Nanobody variants against a bacterial muconolactone isomerase domain-containing protein

The target is a muconolactone isomerase domain-containing protein from bacteria.

Target sequence: MKFLVLWELELARLSVEVVHAVMRMPEYAKKLTDQGKLEKRYHVVGKHGGAWIYDVSSNEELERMLAMAPVYNYSHYEVYPLAEMETPTEIVQPPEGTAQAEQHGE

Starting nanobody, numbered sequentially along the chain: EVQLVESGGGLVQPGRSLTLSCAASGFTVSTWAVGWYRQAPGKQRELVAAILGSYTAYADSVKGRFTISRDNAKNSIYLQMNSLRPEDTALYYCAAVDVFGTSDEPYWGQGTQVTVSS

Modelled complex:
Amino acid sequence: MKFLVLWELELARLSVEVVHAVMRMPEYAKKLTDQGKLEKRYHVVGKHGGAWIYDVSSNEELERMLAMAPVYNYSHYEVYPLAEMETPTEIVQPPEGTAQAEQHGE
Amino acid sequence: EVQLVESGGGLVQPGRSLTLSCAASGFTVSTWAVGWYRQAPGKQRELVAAILGSYTAYADSVKGRFTISRDNAKNSIYLQMNSLRPEDTALYYCAAVDVFGTSDEPYWGQGTQVTVSS
């Protein structure tokens, strides 16, 4: 299951604790990437935040992955569940023996 | 490639001042979290000061004596160290991190030694 996670540091003030959390984010991201749980990372231009795509098995797993982030307690999070788009062929072709239809771009 | 090159360390007497410099290349200092760490013999590496955007943070042990600054035109950060004490003796490292974790680890300079003794 894929989730688009938009997160941004809440920088009303910068503290030593926030800096330590920020310094540990690369290790967190590498571990999740190596496990196949974090698919893609983008920086949101003009913000101290990212657009990260998680690939996890459940909502509960996503919640654990976010709570494990060093910056979790210092950030604002927005979560958007993602679904695969069905092609018109997959939607229209329920029966057996159907000829393959032409695909259109996603 | 990201590179950080520290300079400005040396031997100084207590109560004197030093300015450390960190020249950055391969990224823009205004968009990353950048700062100074130090490690004294037999001690853990500790954060001294950091800057992110317009925000700064300092360790309690250096507040009021040390000032971090950034020069975007020179792509550099500085640590002004005033009223130096023997306990400030350490290897000082410049560090930088992409706040959003686009790299697998923080970037570190080689370190510059600061020794405060009479």
């Amino acid at each position: 299951m894929k989730f688009l996670v938009l997160w941004e540091l809440e920088l009303a003030r910068l503290s030593v604790e926030v800096v330590h959390a920020v310094m540990r984010m690369p290790e967190y991201a590498k571990k999740l990437t190596d496990q196949g749980k974090l698919e893609k990372r983008y920086h949101v231009v003009g913000k101290h935040g990212g657009a990260w795509i998680y690939d996890v098995s459940s909502n509960e797993e996503l919640e654990r992955m976010l709570a494990m982030a060093p910056v979790y307690n210092y950030s604002h999070y927005e979560v958007y569940p993602l679904a695969e788009m069905e092609t018109p062929t997959e939607i229209v072709q329920p029966p057996e023996g159907t000829a393959q239809a032409e695909q259109h771009g996603e | 490639e990201v590179q950080l090159v520290e300079s400005g360390g040396g031997l100084v007497q207590p109560g004197r001042s030093l300015t450390l410099s960190c020249a950055a290349s391969g990224f823009t200092v205004s968009t990353w979290a950048v700062g100074w760490y130090r490690q004294a013999p037999g001690k853990q590496r500790e954060l001294v000061a950091a800057i992110l955007g317009s925000y700064t943070a300092y360790a309690d042990s250096v507040k009021g004596r040390f000032t971090i600054s950034r020069d975007n035109a020179k792509n550099s950060i500085y640590l002004q160290m005033n009223s130096l004490r023997p306990e400030d003796t350490a290897l000082y490292y410049c560090a930088a991190v992409d706040v959003f974790g686009t790299s697998d680890e923080p970037y570190w300079g080689q370190g510059t030694q600061v020794t405060v003794s009479s």

All structures and outcomes come from computational prediction, and real binding may differ.

Trial 1. F100P changes a CDR3 residue that lies against target W7, H43, H48 and G49 and forms a backbone hydrogen bond to W52. The result is a predicted gain, and the variant becomes the incumbent, the base for further changes. Proline keeps the bond and contacts target H43, G49, G50 and W52. A compact residue probably fits these strands better than a large aromatic ring.

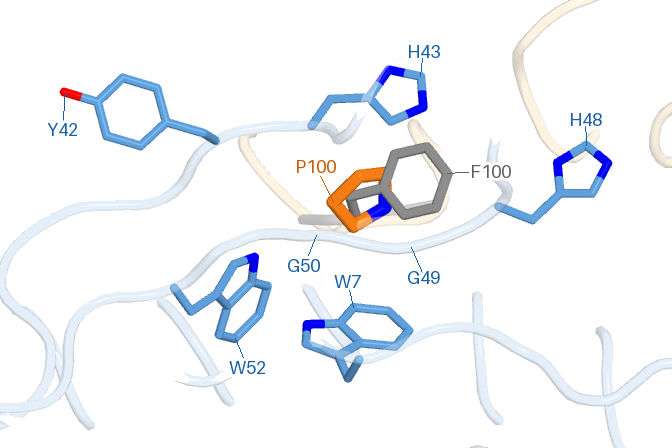
F100P near target W7, H43, G49 and W52, with the old side chain gray, the new one orange and target residues blue. The close-ups each come from a single predicted structure, whose polar contacts are dashed; the text counts only contacts that most of the models share.

Trial 2. Y58M+V97I alters CDR2 Y58, which grazes target V16, and CDR3 V97, which rests on target helix residues V22, M23 and P26. Predicted binding is essentially unchanged, and the incumbent stays. Both new residues keep the same partners, suggesting that isoleucine can stand in for the similarly branched, nonpolar valine.

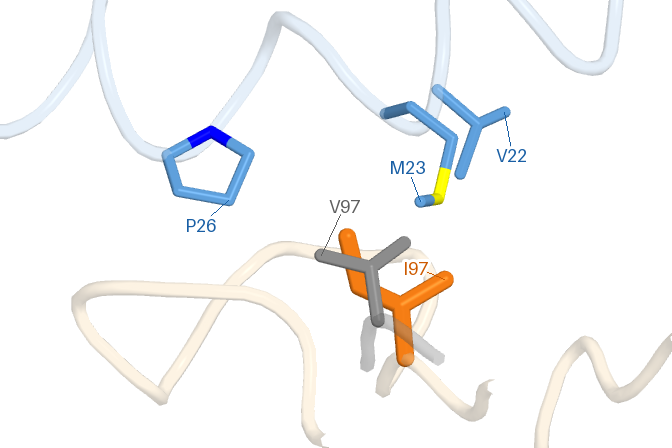
V97I beside target V22, M23 and P26.

Trial 3. P106Y replaces a CDR3 proline that sits against target P26. The change is predicted to impair binding. Tyrosine contacts target M23 and P26 and hydrogen-bonds to the M23 backbone, but binder P100 loses target G49 and W52. Accommodating the larger ring may shift the rest of the loop.

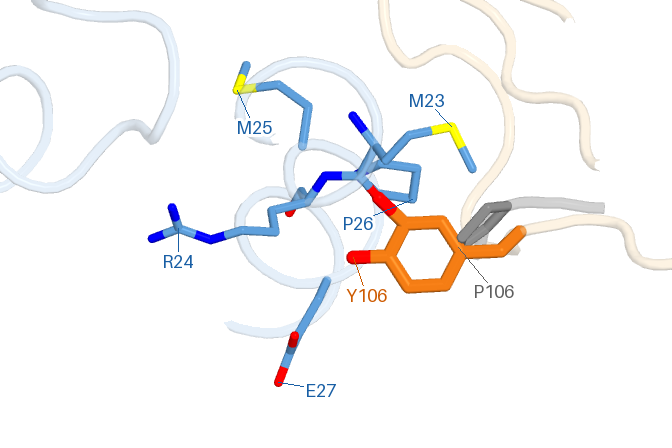
P106Y beside target M23, P26 and E27.

Trial 4. G101Q+S103L changes two CDR3 residues that form backbone hydrogen bonds with target R41. The pair is predicted to destabilize the complex. Both bonds give way to marginal contact, and binder D104 loses its salt bridge to the same arginine. Larger side chains may distort this stretch, although either change could be responsible.

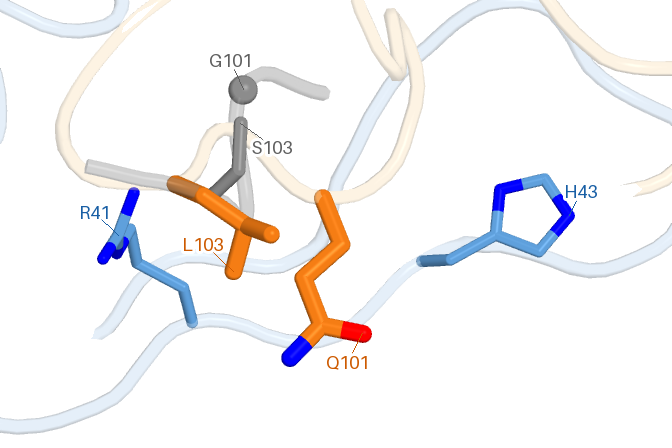
G101Q+S103L near target R41 and H43, with the old binder overlaid on the new pose.

Trial 5. A33G removes a CDR1 methyl group that only brushes target V22 and M23. The prediction is about level, so alanine is retained. Glycine makes no persistent contact, and the methyl apparently contributes too little to be missed.

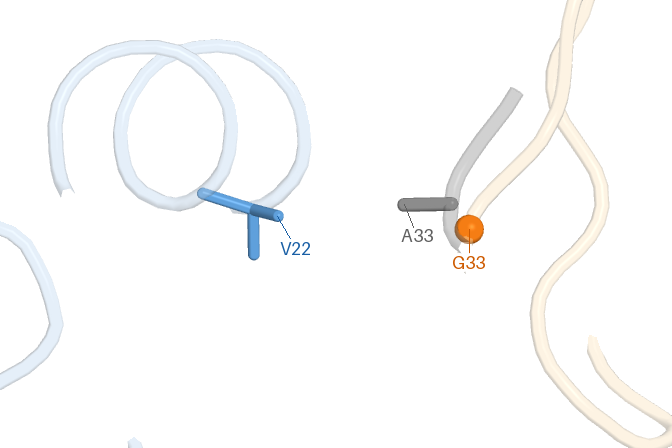
A33G near target V22.

Trial 6. Y58P puts proline in place of the CDR2 tyrosine at the edge of target V16. A predicted loss follows. Proline still grazes V16, but binder Y55 loses its hydrogen bond to the target L11 backbone. Since methionine is tolerated here, the likely cause is proline's constraint on the backbone.

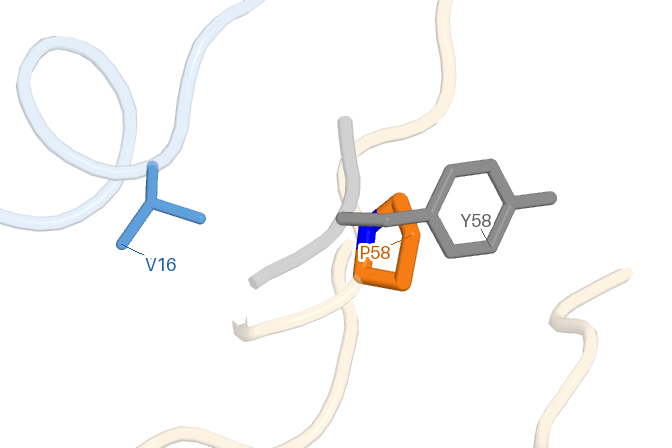
Y58P near target V16.

Trial 7. A50V enlarges a CDR2 residue seated against target V19. This is predicted to impair binding severely. Valine still meets V19, but the hydrogen bond from binder Y55 disappears, as do the contacts of binder P100 and D104 with target W52 and K30. The site seems too tight for a branched side chain, which may displace the binder as a whole.

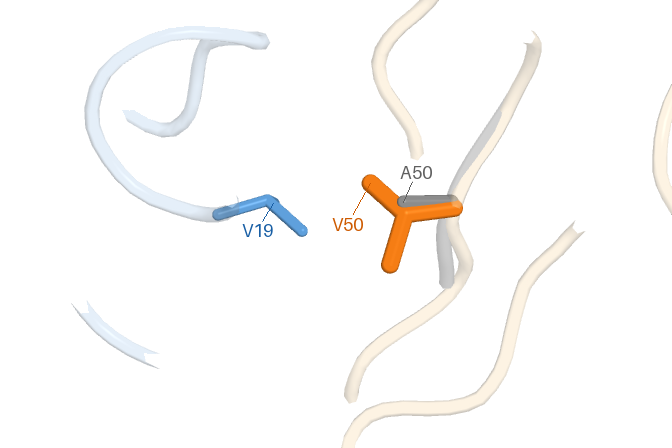
A50V beside target V19.

Trial 8. A33L lengthens the CDR1 side chain that scarcely reaches target V22 and M23. It is predicted to improve binding and joins P100 in the incumbent. Leucine settles against target V19 and V22 with no contacts lost elsewhere, probably filling a gap and burying nonpolar helix surface.

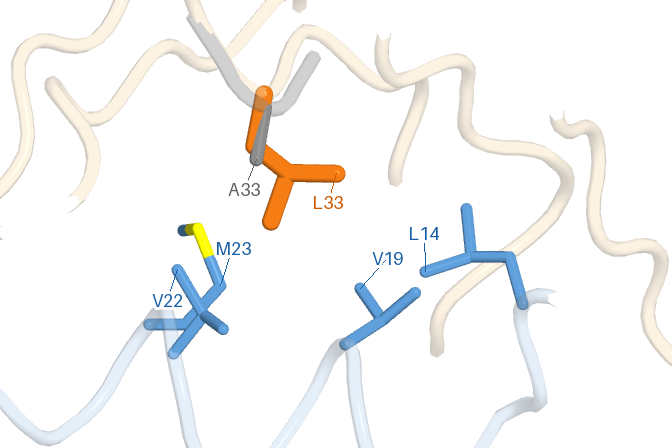
A33L among target L14, V19, V22 and M23.

Trial 9. L52S+V99L changes CDR2 L52, which contacts target H48, and CDR3 V99, which meets target W7, L9, V22 and H48 and has a backbone hydrogen bond to H43. The predicted loss is large. Serine hardly reaches H48, leucine keeps the bond but loses W7, and binder D98 no longer hydrogen-bonds to target H43. Lost nonpolar contact at 52, crowding at 99, or both may be responsible.

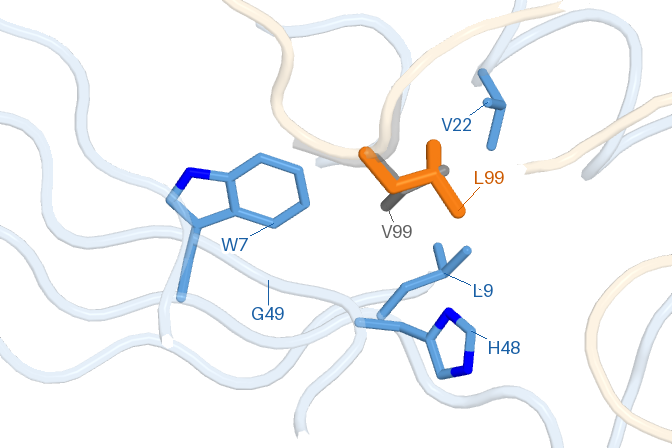
V99L among target W7, L9, V22 and H48.

Trial 10. L33F substitutes an aromatic ring for the CDR1 leucine on target V19 and V22. The change is predicted to destabilize the complex. Phenylalanine also reaches target M23, but binder V99 loses target L9 and H48, and binder D98 loses its hydrogen bond. The ring probably overfills the space and disturbs CDR3.

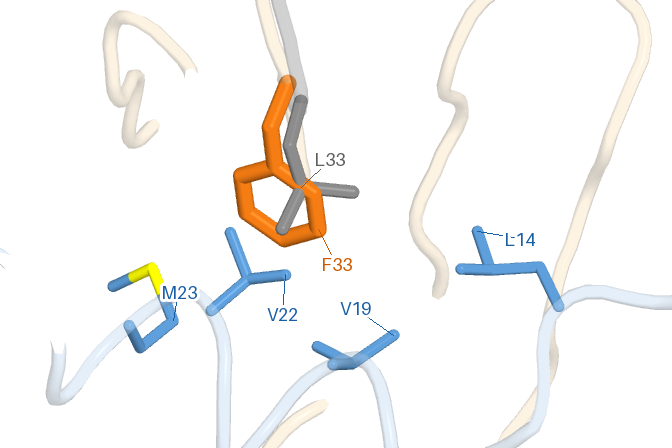
L33F among target L14, V19, V22 and M23.

Trial 11. L33G+T102E removes that same leucine from target V19 and V22 and replaces a CDR3 threonine that skims target R41. Together they give a predicted loss. Glutamate lies against R41 and makes a backbone hydrogen bond to it, while glycine has no lasting contact and binder V97 loses target V22. Given trials 5 and 8, the missing leucine is the likelier cause.

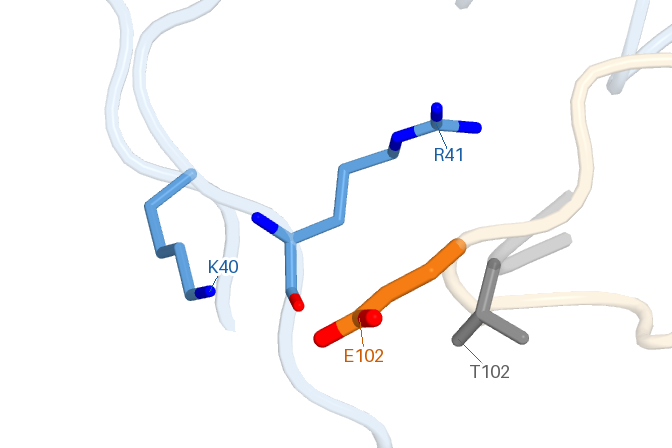
T102E near target K40 and R41.

Trial 12. L33D+V97L changes two residues facing the target helix, the first on V19 and V22, the second on V22, M23 and P26. The pair is predicted to destabilize the complex greatly. Aspartate trades its helix contacts for a hydrogen bond to target H48, and leucine loses target P26. A charge beside nonpolar surface is plausibly costly, though the altered shape at 97 may also contribute.

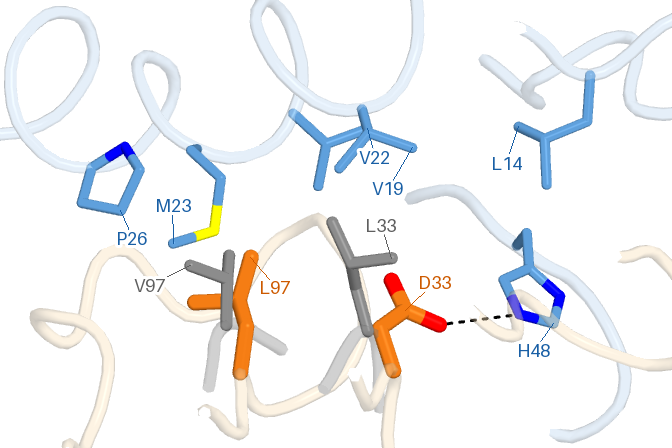
L33D+V97L near target V19, V22, M23, P26 and H48.

Trial 13. E105K reverses the charge of a CDR3 residue in slight contact with target P26. The predicted effect is neutral, and the incumbent stands. Lysine is equally peripheral, so charge probably matters little here. Binder D98 loses its hydrogen bond and P100 loses target W52, without evident cost.

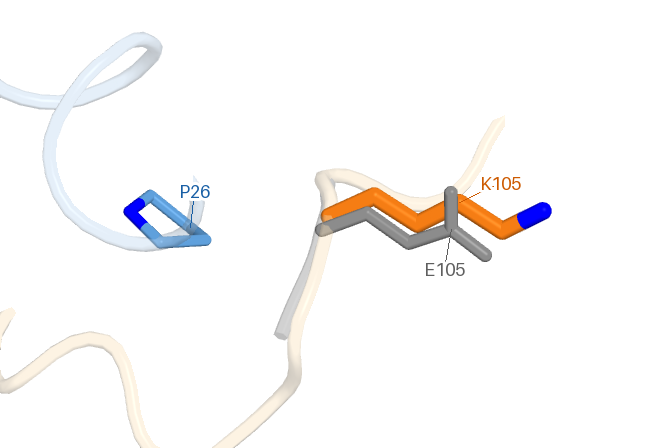
E105K near target P26.

Trial 14. P100H+D104W replaces the CDR3 proline on target W7, H43, G49, G50 and W52, along with the aspartate that contacts target K30 and forms a salt bridge with R41. A large predicted loss results. Histidine contacts only target H48, while tryptophan lies among target W7, L9, V22, M25 and P26. The two bulky residues appear to rearrange CDR3, sacrificing the salt bridge and part of binder V97's hold on the helix.

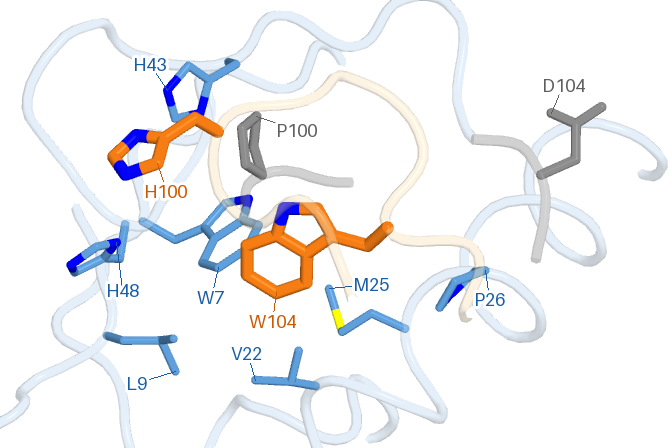
P100H+D104W near target W7, L9, V22, P26 and H48, with the old binder overlaid on the new pose.

Trial 15. Y55D+Y58I changes two CDR2 tyrosines. The first lies along target L11, R13 and L14 and hydrogen-bonds to the L11 backbone, while the second grazes target V16. Predicted binding holds steady, and neither change is kept. Aspartate retains only L14, and isoleucine remains marginal. The contacts of binder Y55 with this target loop may be worth less than their extent suggests.

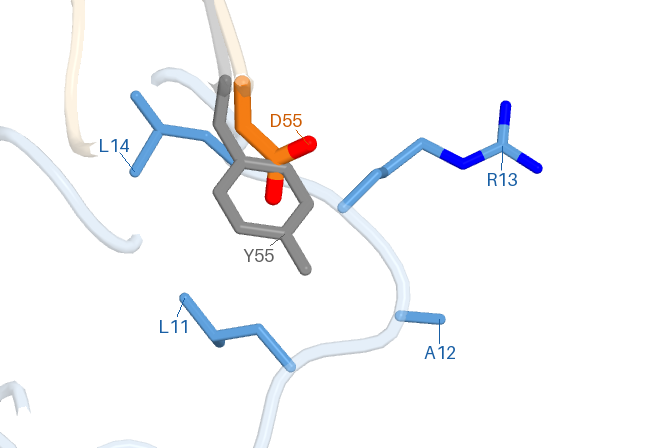
Y55D beside target L11, A12, R13 and L14.

Trial 16. T56W+P100G alters a CDR2 threonine that brushes target L14 and the CDR3 proline on target W7, H43, G49, G50 and W52. The pair is predicted to stabilize the complex, and both changes enter the incumbent. Tryptophan also just brushes L14, and glycine makes only a backbone hydrogen bond to target W52. Binder T102 gains contact with target R41 as binder G101 loses its bond there. Glycine may let the loop relax, but the contacts do not clearly explain the gain, and neither change is tested alone.

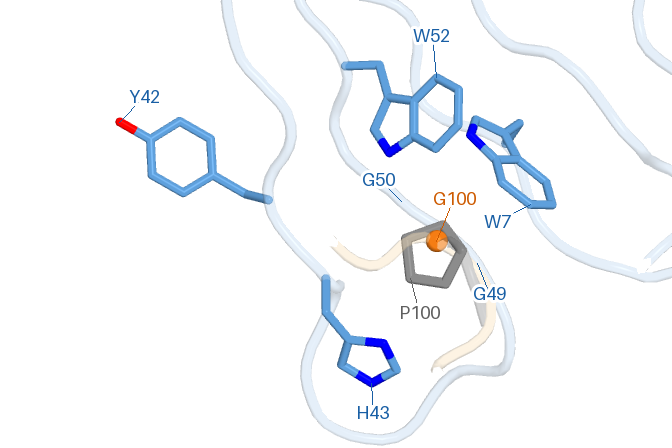
P100G near target W7, H43, G49, G50 and W52.

Trial 17. V97I extends the CDR3 valine that now contacts target V22 and M23. There is no clear predicted gain or loss, so valine stays. Isoleucine adds target P26 while binder L33 loses target M23, in what may be an even exchange.

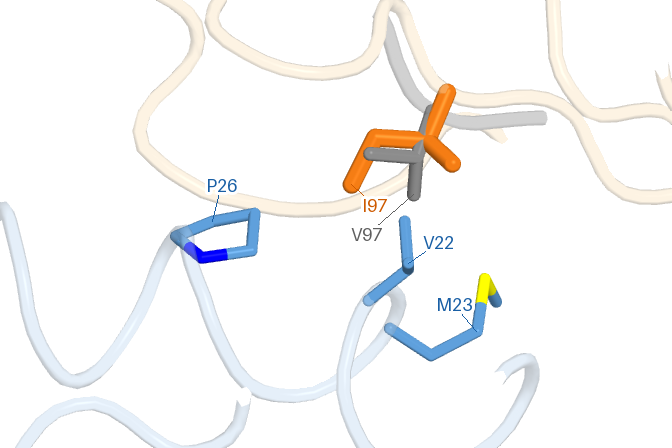
V97I beside target V22, M23 and P26.

Trial 18. Y55K+V99S replaces the CDR2 tyrosine lying along target L11 to L14 and the CDR3 valine on target W7, L9 and H48. Binding is predicted to stay about the same, and the incumbent is kept. Lysine contacts target L14 and hydrogen-bonds to the backbone of A12 instead of L11, while serine hydrogen-bonds to target H48. These bonds, with new backbone bonds from binder G100 and G101 to target H43 and R41, may offset the lost nonpolar contact.

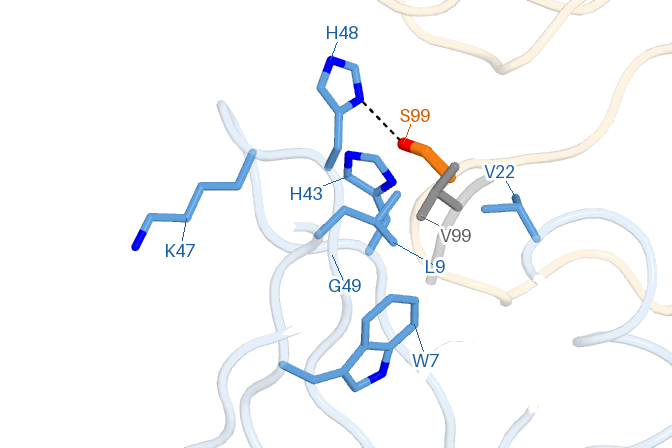
V99S among target W7, L9, H43 and H48.

The best design overall is that of trial 16. It differs from the start by A33L+T56W+F100G, which together give a large predicted gain.

Final sequence: EVQLVESGGGLVQPGRSLTLSCAASGFTVSTWLVGWYRQAPGKQRELVAAILGSYWAYADSVKGRFTISRDNAKNSIYLQMNSLRPEDTALYYCAAVDVGGTSDEPYWGQGTQVTVSS

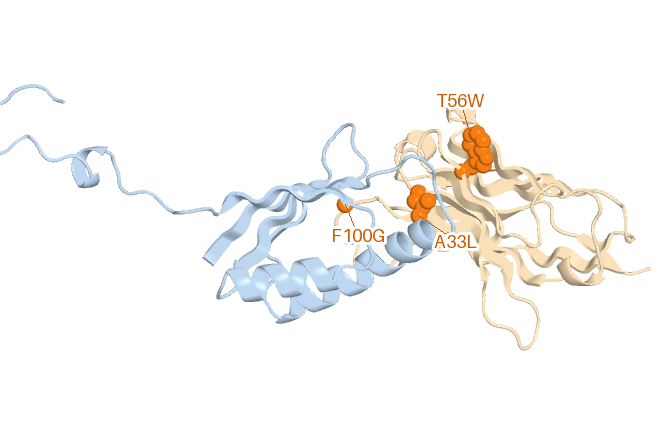
The final complex, with the target pale blue, the binder pale orange and the side chains that differ from the start as orange spheres.

On the target helix spanning V16 to P26, the predictions favor closely fitted nonpolar side chains, supplied by binder L33, A50, V97 and P106 and framework Y37, L47 and W108. Size matters here. Position 33 does best with leucine, 50 with alanine rather than valine, and 106 with proline rather than tyrosine, while 97 accepts valine or isoleucine.

Against the target strands, the predictions favor a compact residue at binder position 100, either proline or glycine, the latter tested only alongside W56. They also favor keeping the small G101 and S103 and the acidic D104 around target R41. Binder L52, beside target H48, is prudent to retain, although its role is not isolated. Binder positions 55, 58 and 105 are more permissive, and serine at 99 is tolerated together with K55.

The predictions argue against proline at 58, an aromatic ring at 33 and probably a charge there too, and added bulk in the CDR3 stretch facing the target strands. A new local contact seldom appears to pay when it disturbs the fit elsewhere.